Biochemist: The target is a HigA family addiction module antitoxin from Parasutterella: MTMFNPPHAGMLIADVIETQGITAAELSRALEVSASTVARILNGKINISADMALRIEKVLKIDAQLLLDIQTAYILWQAKKSGKTPLLKSLVPDNNLENVPNLAHA

The starting design is a 65-residue minibinder: MPSLKDKNLARLVRIIFKMNPEAKEAFEKLEKSGEIYYFKDGKFYNPDGSEISIKEFLELILKYQ

Where do they meet?

Structural biologist: Binder helix 1 lies across target Pro7, Met11, Leu12 and Asp15 and reaches Asp63 and Leu66. Helix 3 follows the target helix carrying Asp69, Ala73 and Trp77, and several binder side chains gather around target Phe4. All structures and binding effects here are computed rather than measured.

Biochemist: The first trial makes K5H and N20F in the binder. What happens?

Structural biologist: The pair is predicted to impair binding severely, so the start remains the running best. Binder Lys5 rests against target Asp63, while Asn20, in a loop, touches target Phe4 and hydrogen-bonds to the Asn5 backbone. A phenylalanine side chain cannot make that bond, but the variant has no reliable placement, so its contacts are unknown.

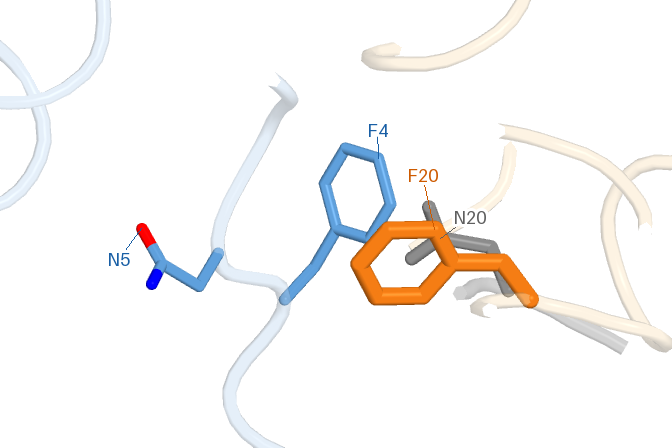
N20F beside target Phe4 and Asn5, with the old side chain gray, the new one orange and target residues blue. Throughout, dashed lines are the polar contacts of just the one model drawn; the description keeps to bonds found in a majority of the models.

Biochemist: What about K5R, L58F and L62D?

Structural biologist: This design is predicted to bind far better and becomes the running best. In helix 3, Leu58 meets only target Ala73, whereas Phe58 also reaches Phe4, Pro6, Pro7 and Trp77, rings that suit an aromatic partner. In helix 1, Arg5 adds salt bridges to target Asp63 and Asp69 and touches Leu66. Binder Asp62 keeps target Phe4 but loses Trp77. The ring and bridges are plausible causes, though no edit is isolated.

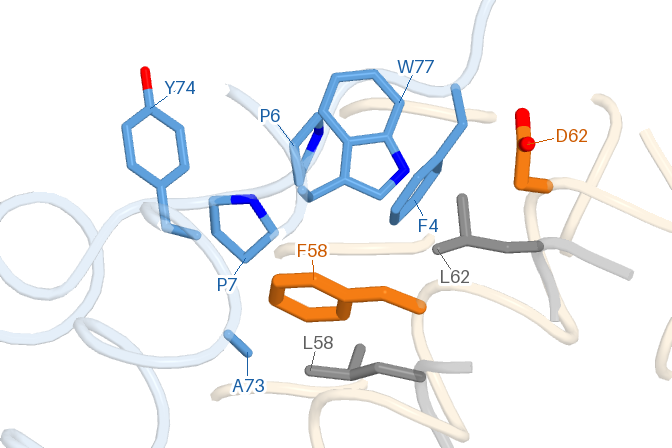
L58F and L62D with target Phe4, Pro6, Pro7, Ala73 and Trp77.

Biochemist: How do L4D and I61L fare on that background?

Structural biologist: They are expected to hurt and are dropped. Binder Leu4 leans on target Lys61, which aspartate hardly reaches, and neighboring Arg5 loses target Leu66 and its bridge to Asp69. In helix 3, Leu61 meets target Phe4 as isoleucine does, so any cost there is not evident from its partners.

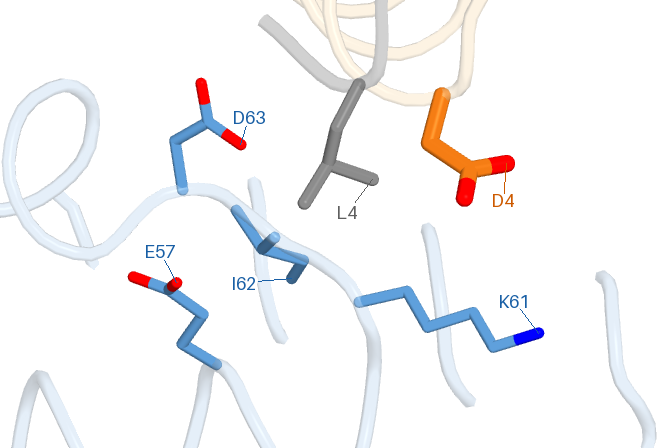
L4D near target Glu57, Lys61, Ile62 and Asp63.

Biochemist: And R5Y with M19Q?

Structural biologist: That variant is predicted to bind worse, so neither edit stays. Binder Tyr5 lies along target Asp63, Gln65 and Leu66 and hydrogen-bonds to Asp69, but a neutral ring cannot replace arginine's salt bridges. At the other end of helix 1, Met19 covers target Asn5, Pro7 and Met11, while the more polar glutamine just grazes Met11. Either loss could matter.

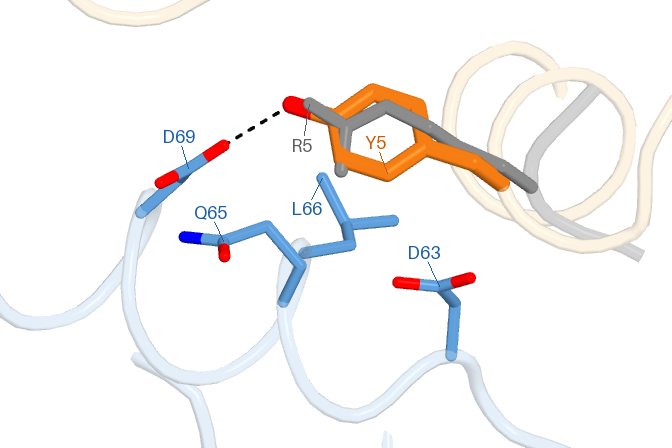
R5Y with target Asp63, Gln65, Leu66 and Asp69.

Biochemist: What if L4D comes with E22G?

Structural biologist: Predicted binding is about the same, and the running best stands. Binder Asp4 reaches target Lys61 this time, and Gly22 in helix 2 gives up only a faint contact with target Thr2. Binder Arg5 again loses its bridge to target Asp69, so that loss alone hardly explains the setback with L4D and I61L.

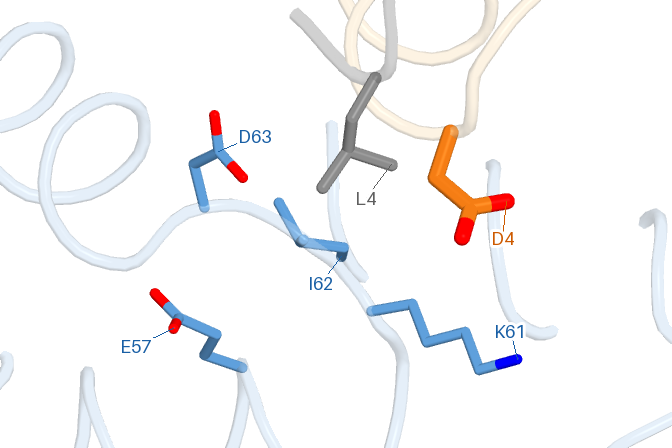
L4D alongside target Glu57, Lys61, Ile62 and Asp63.

Biochemist: What does R14K do by itself?

Structural biologist: It is expected to make little difference and is not kept. Arg14 in helix 1 forms a salt bridge with target Asp15, while lysine finds no lasting partner. That bridge seems dispensable, perhaps because binder Arg11 already pairs with the same aspartate.

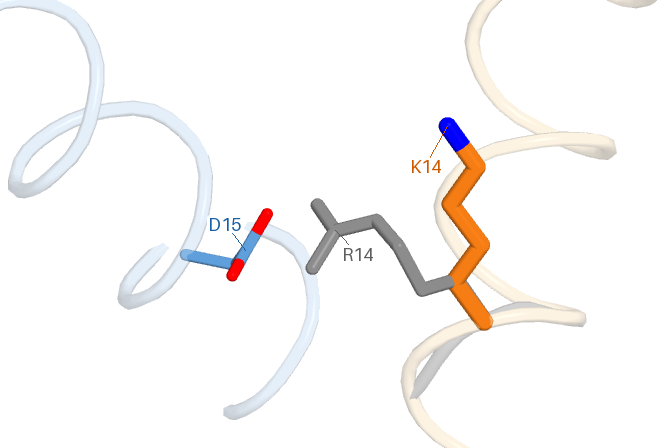
R14K beside target Asp15.

Biochemist: How about D41N and K55A?

Structural biologist: Together they are predicted to improve binding, and both carry forward. Lys55 in helix 3 touches target Leu76 but sits near the like charge of target Lys80. Alanine removes that charge and settles against target Ala73. Relief of repulsion is a reasonable inference, although D41N, in a binder loop with no stable target contact, may contribute.

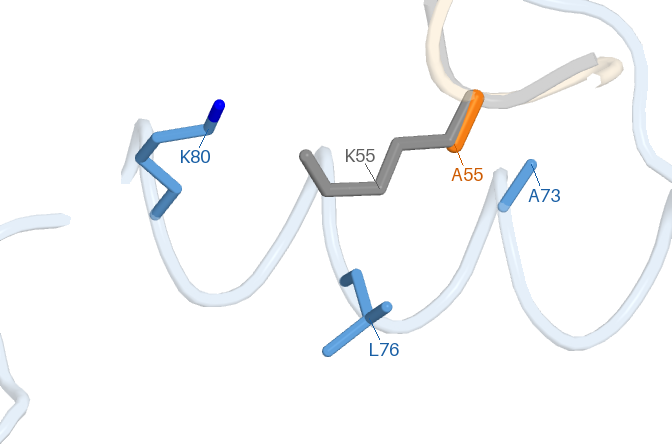
K55A with target Ala73, Leu76 and Lys80.

Biochemist: And L9H?

Structural biologist: Binding is predicted to stay much the same, so leucine remains. Leu9 in helix 1 sits against target Leu66, which histidine only brushes. This hydrophobic contact apparently contributes little.

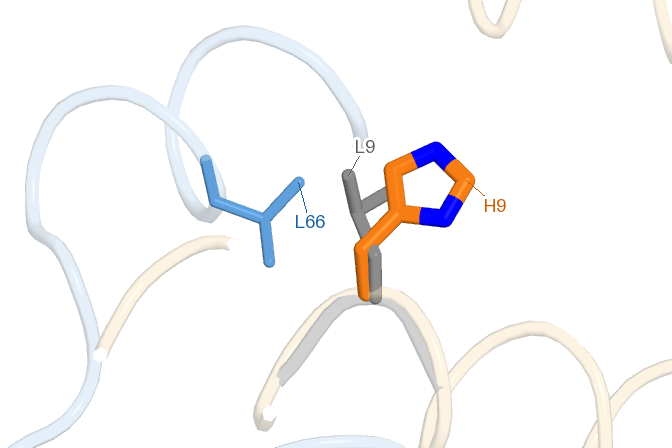
L9H next to target Leu66.

Biochemist: What comes of pairing R5Y with I16Q?

Structural biologist: They are expected to hurt badly and are discarded. Binder Tyr5 again trades salt bridges for a hydrogen bond to target Asp69. Ile16 in helix 1 touches target Phe4 and Pro7, but glutamine retains only Pro7. Nearby, binder Met19 loses target Asn5 and Pro7, and binder Asn20 loses its bond to the Asn5 backbone. A polar residue at 16 may loosen the hold on that whole target loop.

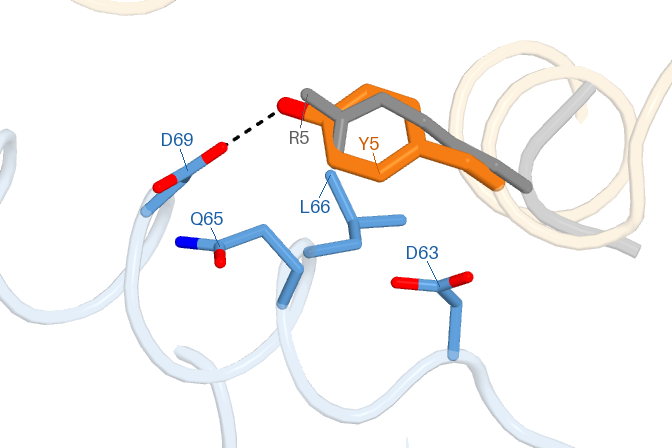
R5Y among target Asp63, Gln65, Leu66 and Asp69.

Biochemist: F58L and D62L restore two starting residues. What follows?

Structural biologist: The design is predicted to bind far worse, and the running best is unchanged. Binder Leu58 loses the target's aromatic and proline rings and scarcely reaches Ala73. In the running best, binder Asp62 touches target Phe4 and Trp77 and forms a salt bridge with Lys81; leucine keeps the ring contacts but cannot pair with the charge. Arg5 is still present, so these helix 3 positions evidently matter as a pair.

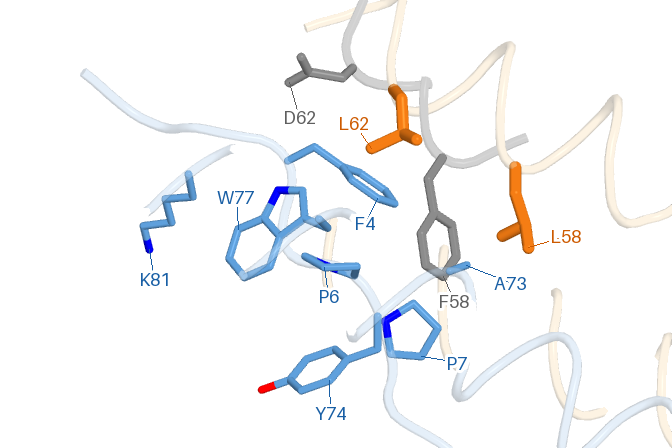
F58L and D62L with target Phe4, Pro6, Pro7, Ala73, Trp77 and Lys81.

Biochemist: What about R11E, I16L and I54L together?

Structural biologist: No appreciable change in binding is predicted, and none is adopted. Binder Arg11 lies against target Leu12 and Val16, bridges to Asp15 and hydrogen-bonds to Thr19, whereas glutamate makes only glancing contacts. The leucines are conservative: binder Leu16 keeps target Phe4 and Pro7, and binder Leu54 keeps target Asp69 and Ile70, though not Ala73. The contacts do not explain why the charge reversal is tolerated.

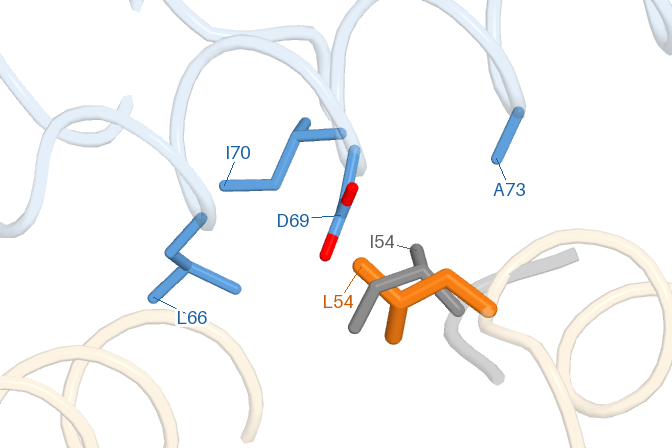
I54L near target Leu66, Asp69, Ile70 and Ala73.

Biochemist: And the combination of L9F, F58L and I61R?

Structural biologist: It is predicted to impair binding greatly and is set aside. Binder Leu58 retains only target Pro6, and binder Phe9 just skims target Leu66. Binder Arg61 keeps target Phe4 and adds Thr2 and a hydrogen bond to the Met3 backbone. Those additions apparently cannot offset the losses, of which the ring at 58 is the likeliest to matter.

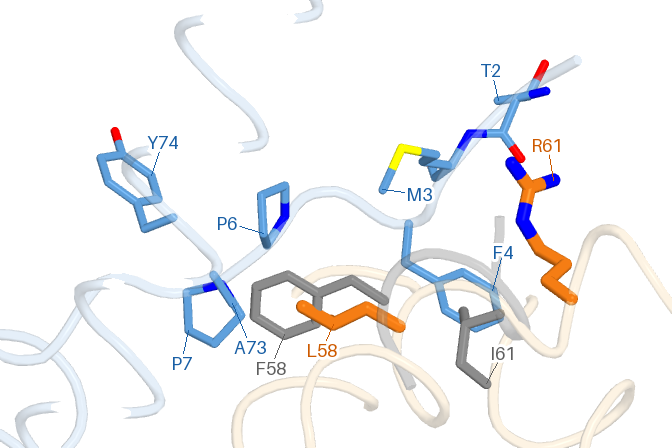
F58L and I61R with target Thr2, Met3, Phe4, Pro6, Pro7 and Ala73.

Biochemist: How does I54V do with F58L?

Structural biologist: This variant is predicted to bind much worse, so both are dropped. The smaller binder Val54 loses target Ala73. Binder Leu58 holds target Phe4, Pro7 and Ala73 but misses Pro6 and Trp77. Three trials with F58L now share a large predicted loss despite different companions, which points to phenylalanine filling this site better, without isolating it.

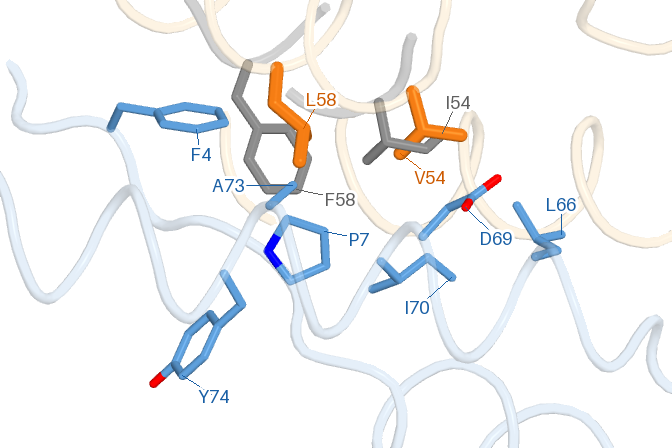
F58L and I54V with target Phe4, Pro7, Asp69, Ile70 and Ala73.

Biochemist: What is the effect of N20K and I61L?

Structural biologist: The pair is expected to hurt and is not retained. Binder Lys20 still touches target Phe4 but lacks asparagine's hydrogen bond to the Asn5 backbone, for which a short amide seems better suited. Binder Leu61 keeps target Phe4, yet both trials containing I61L fare worse, so its altered branching may share the blame.

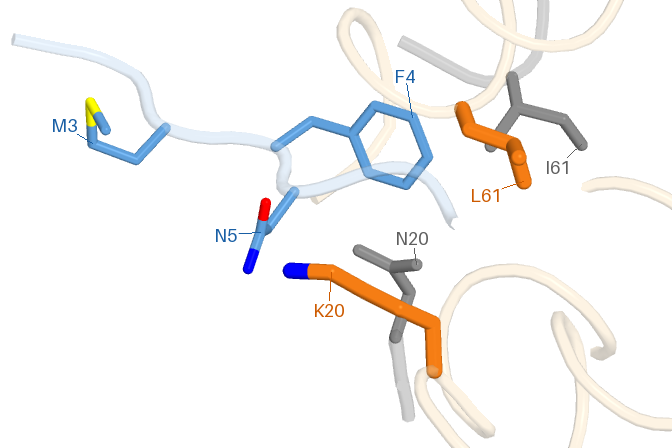
N20K and I61L beside target Met3, Phe4 and Asn5.

Biochemist: And R11P with E59H?

Structural biologist: These are predicted to impair binding, leaving the running best in place. Binder Pro11 keeps only target Leu12. In helix 3, Glu59 touches target Trp77 and bridges to Lys80, while histidine merely grazes Trp77. Since the trial with R11E tolerates losing arginine's polar contacts, proline straining helix 1 or the change at 59 is a likelier cause.

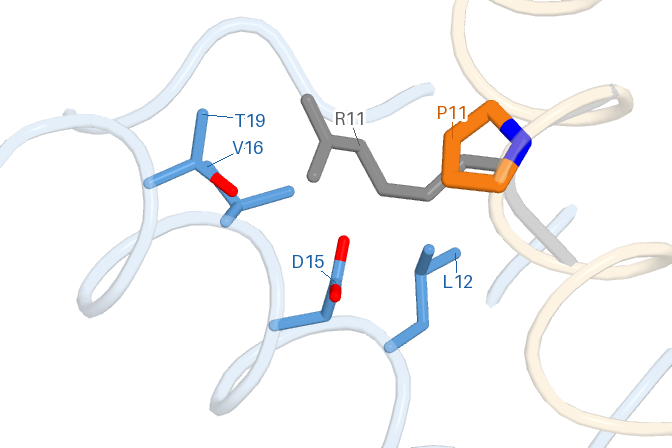
R11P with target Leu12, Asp15, Val16 and Thr19.

Biochemist: What do I16N, M19Q and A55E do?

Structural biologist: They are expected to hurt greatly, and none stays. Binder Asn16 hydrogen-bonds to the backbone of target Phe4 and Asn5 but gives up isoleucine's nonpolar contacts with Phe4 and Pro7. Binder Gln19 keeps only target Met11, and binder Glu55 meets target Met1 and Thr2 instead of Ala73. The target's N-terminal segment seems to sit differently, with new hydrogen bonds a poor substitute for hydrophobic cover.

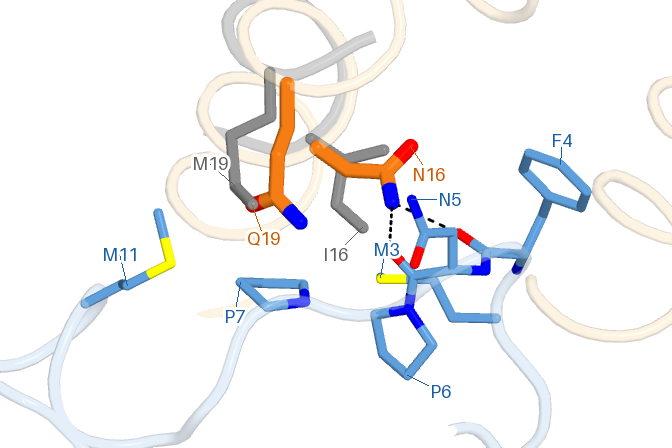
I16N and M19Q with target Met3, Phe4, Asn5, Pro7 and Met11.

Biochemist: What about E31L alone?

Structural biologist: It is expected to help and joins the running best. Position 31 is in binder helix 2, where neither glutamate nor leucine makes sustained contact with the target. Leucine might stabilize the binder's fold, but the contacts do not explain the gain.

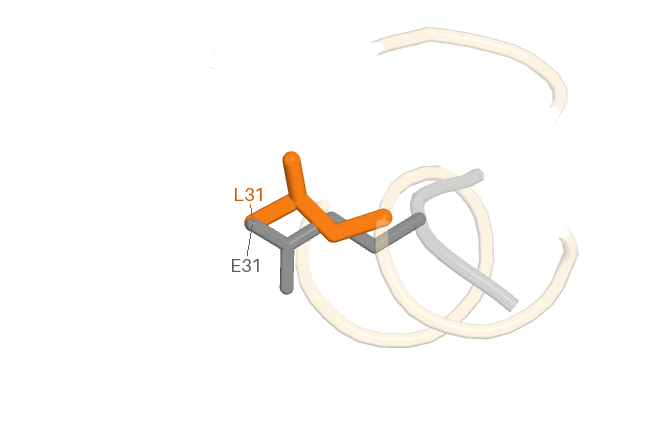
E31L, with no target residue close enough to be drawn.

Biochemist: And E59P?

Structural biologist: With proline the design is predicted to bind worse, so glutamate stays. Both residues touch target Trp77, but binder Ile54 and Ala55 now lose target Ala73. Proline lacks the backbone amide hydrogen a helix uses, so it may distort helix 3 and displace the preceding turn.

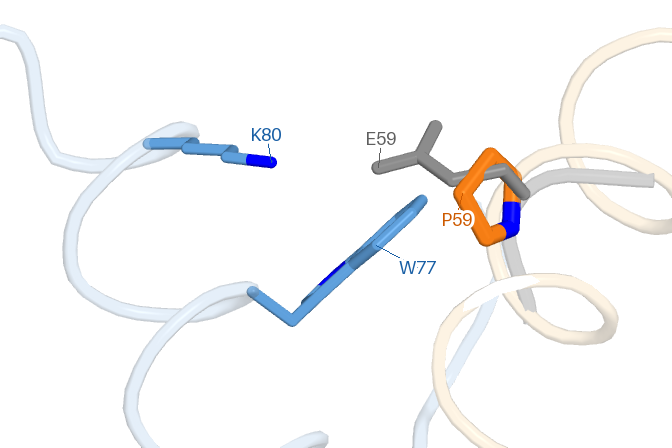
E59P near target Trp77 and Lys80.

Biochemist: How do K32E and S50E fare?

Structural biologist: They are predicted to improve binding, and both are kept. Neither binder position, 32 in helix 2 or 50 in a loop, engages the target consistently before or after. The binder becomes more negative, which could have a longer-range effect, but no contact accounts for the result.

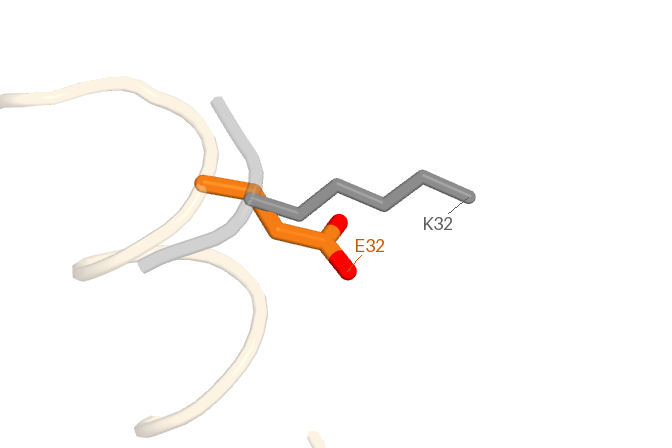
K32E, with no target residue near enough to be shown.

Biochemist: Which design is best overall?

Structural biologist: The one carrying K5R, E31L, K32E, D41N, S50E, K55A, L58F and L62D, which is predicted to bind far better than the start.

Its sequence is: MPSLRDKNLARLVRIIFKMNPEAKEAFEKLLESGEIYYFKNGKFYNPDGEEISIAEFFELIDKYQ

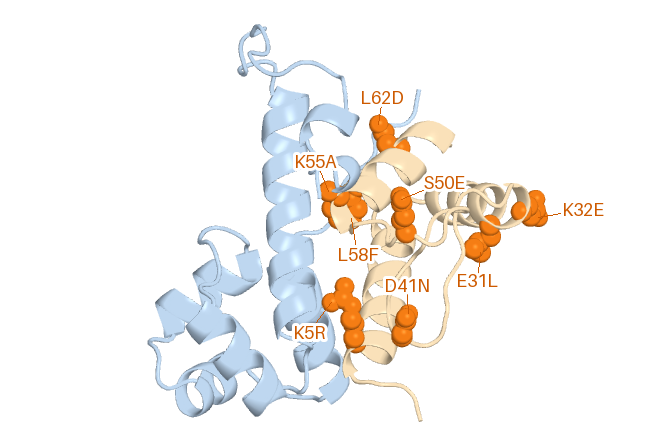
The whole final complex, with the target pale blue, the binder pale orange and side chains that differ from the start as orange spheres.

Biochemist: So what does this target want from a binder?

Structural biologist: The predictions most consistently favor phenylalanine at binder position 58, among target Phe4, Pro6, Pro7, Ala73 and Trp77. They also favor hydrophobic side chains at 16 and 19 over the target's N-terminal loop, asparagine at 20 to bond with its backbone, and isoleucine at 61 against its Phe4. Charges are best matched locally, with arginine at 5 facing target Asp63 and Asp69, aspartate at 62 near target Lys81, and a small neutral residue at 55 near target Lys80. Most of these preferences are inferred from combined edits.

Binder positions 9 and 14 look more forgiving, and some predicted gains arise outside the interface. The predictions argue against shrinking the ring at 58, putting polar residues at 16 and 19, losing the positive charge at 5 or the amide at 20, and placing proline within either contacting helix.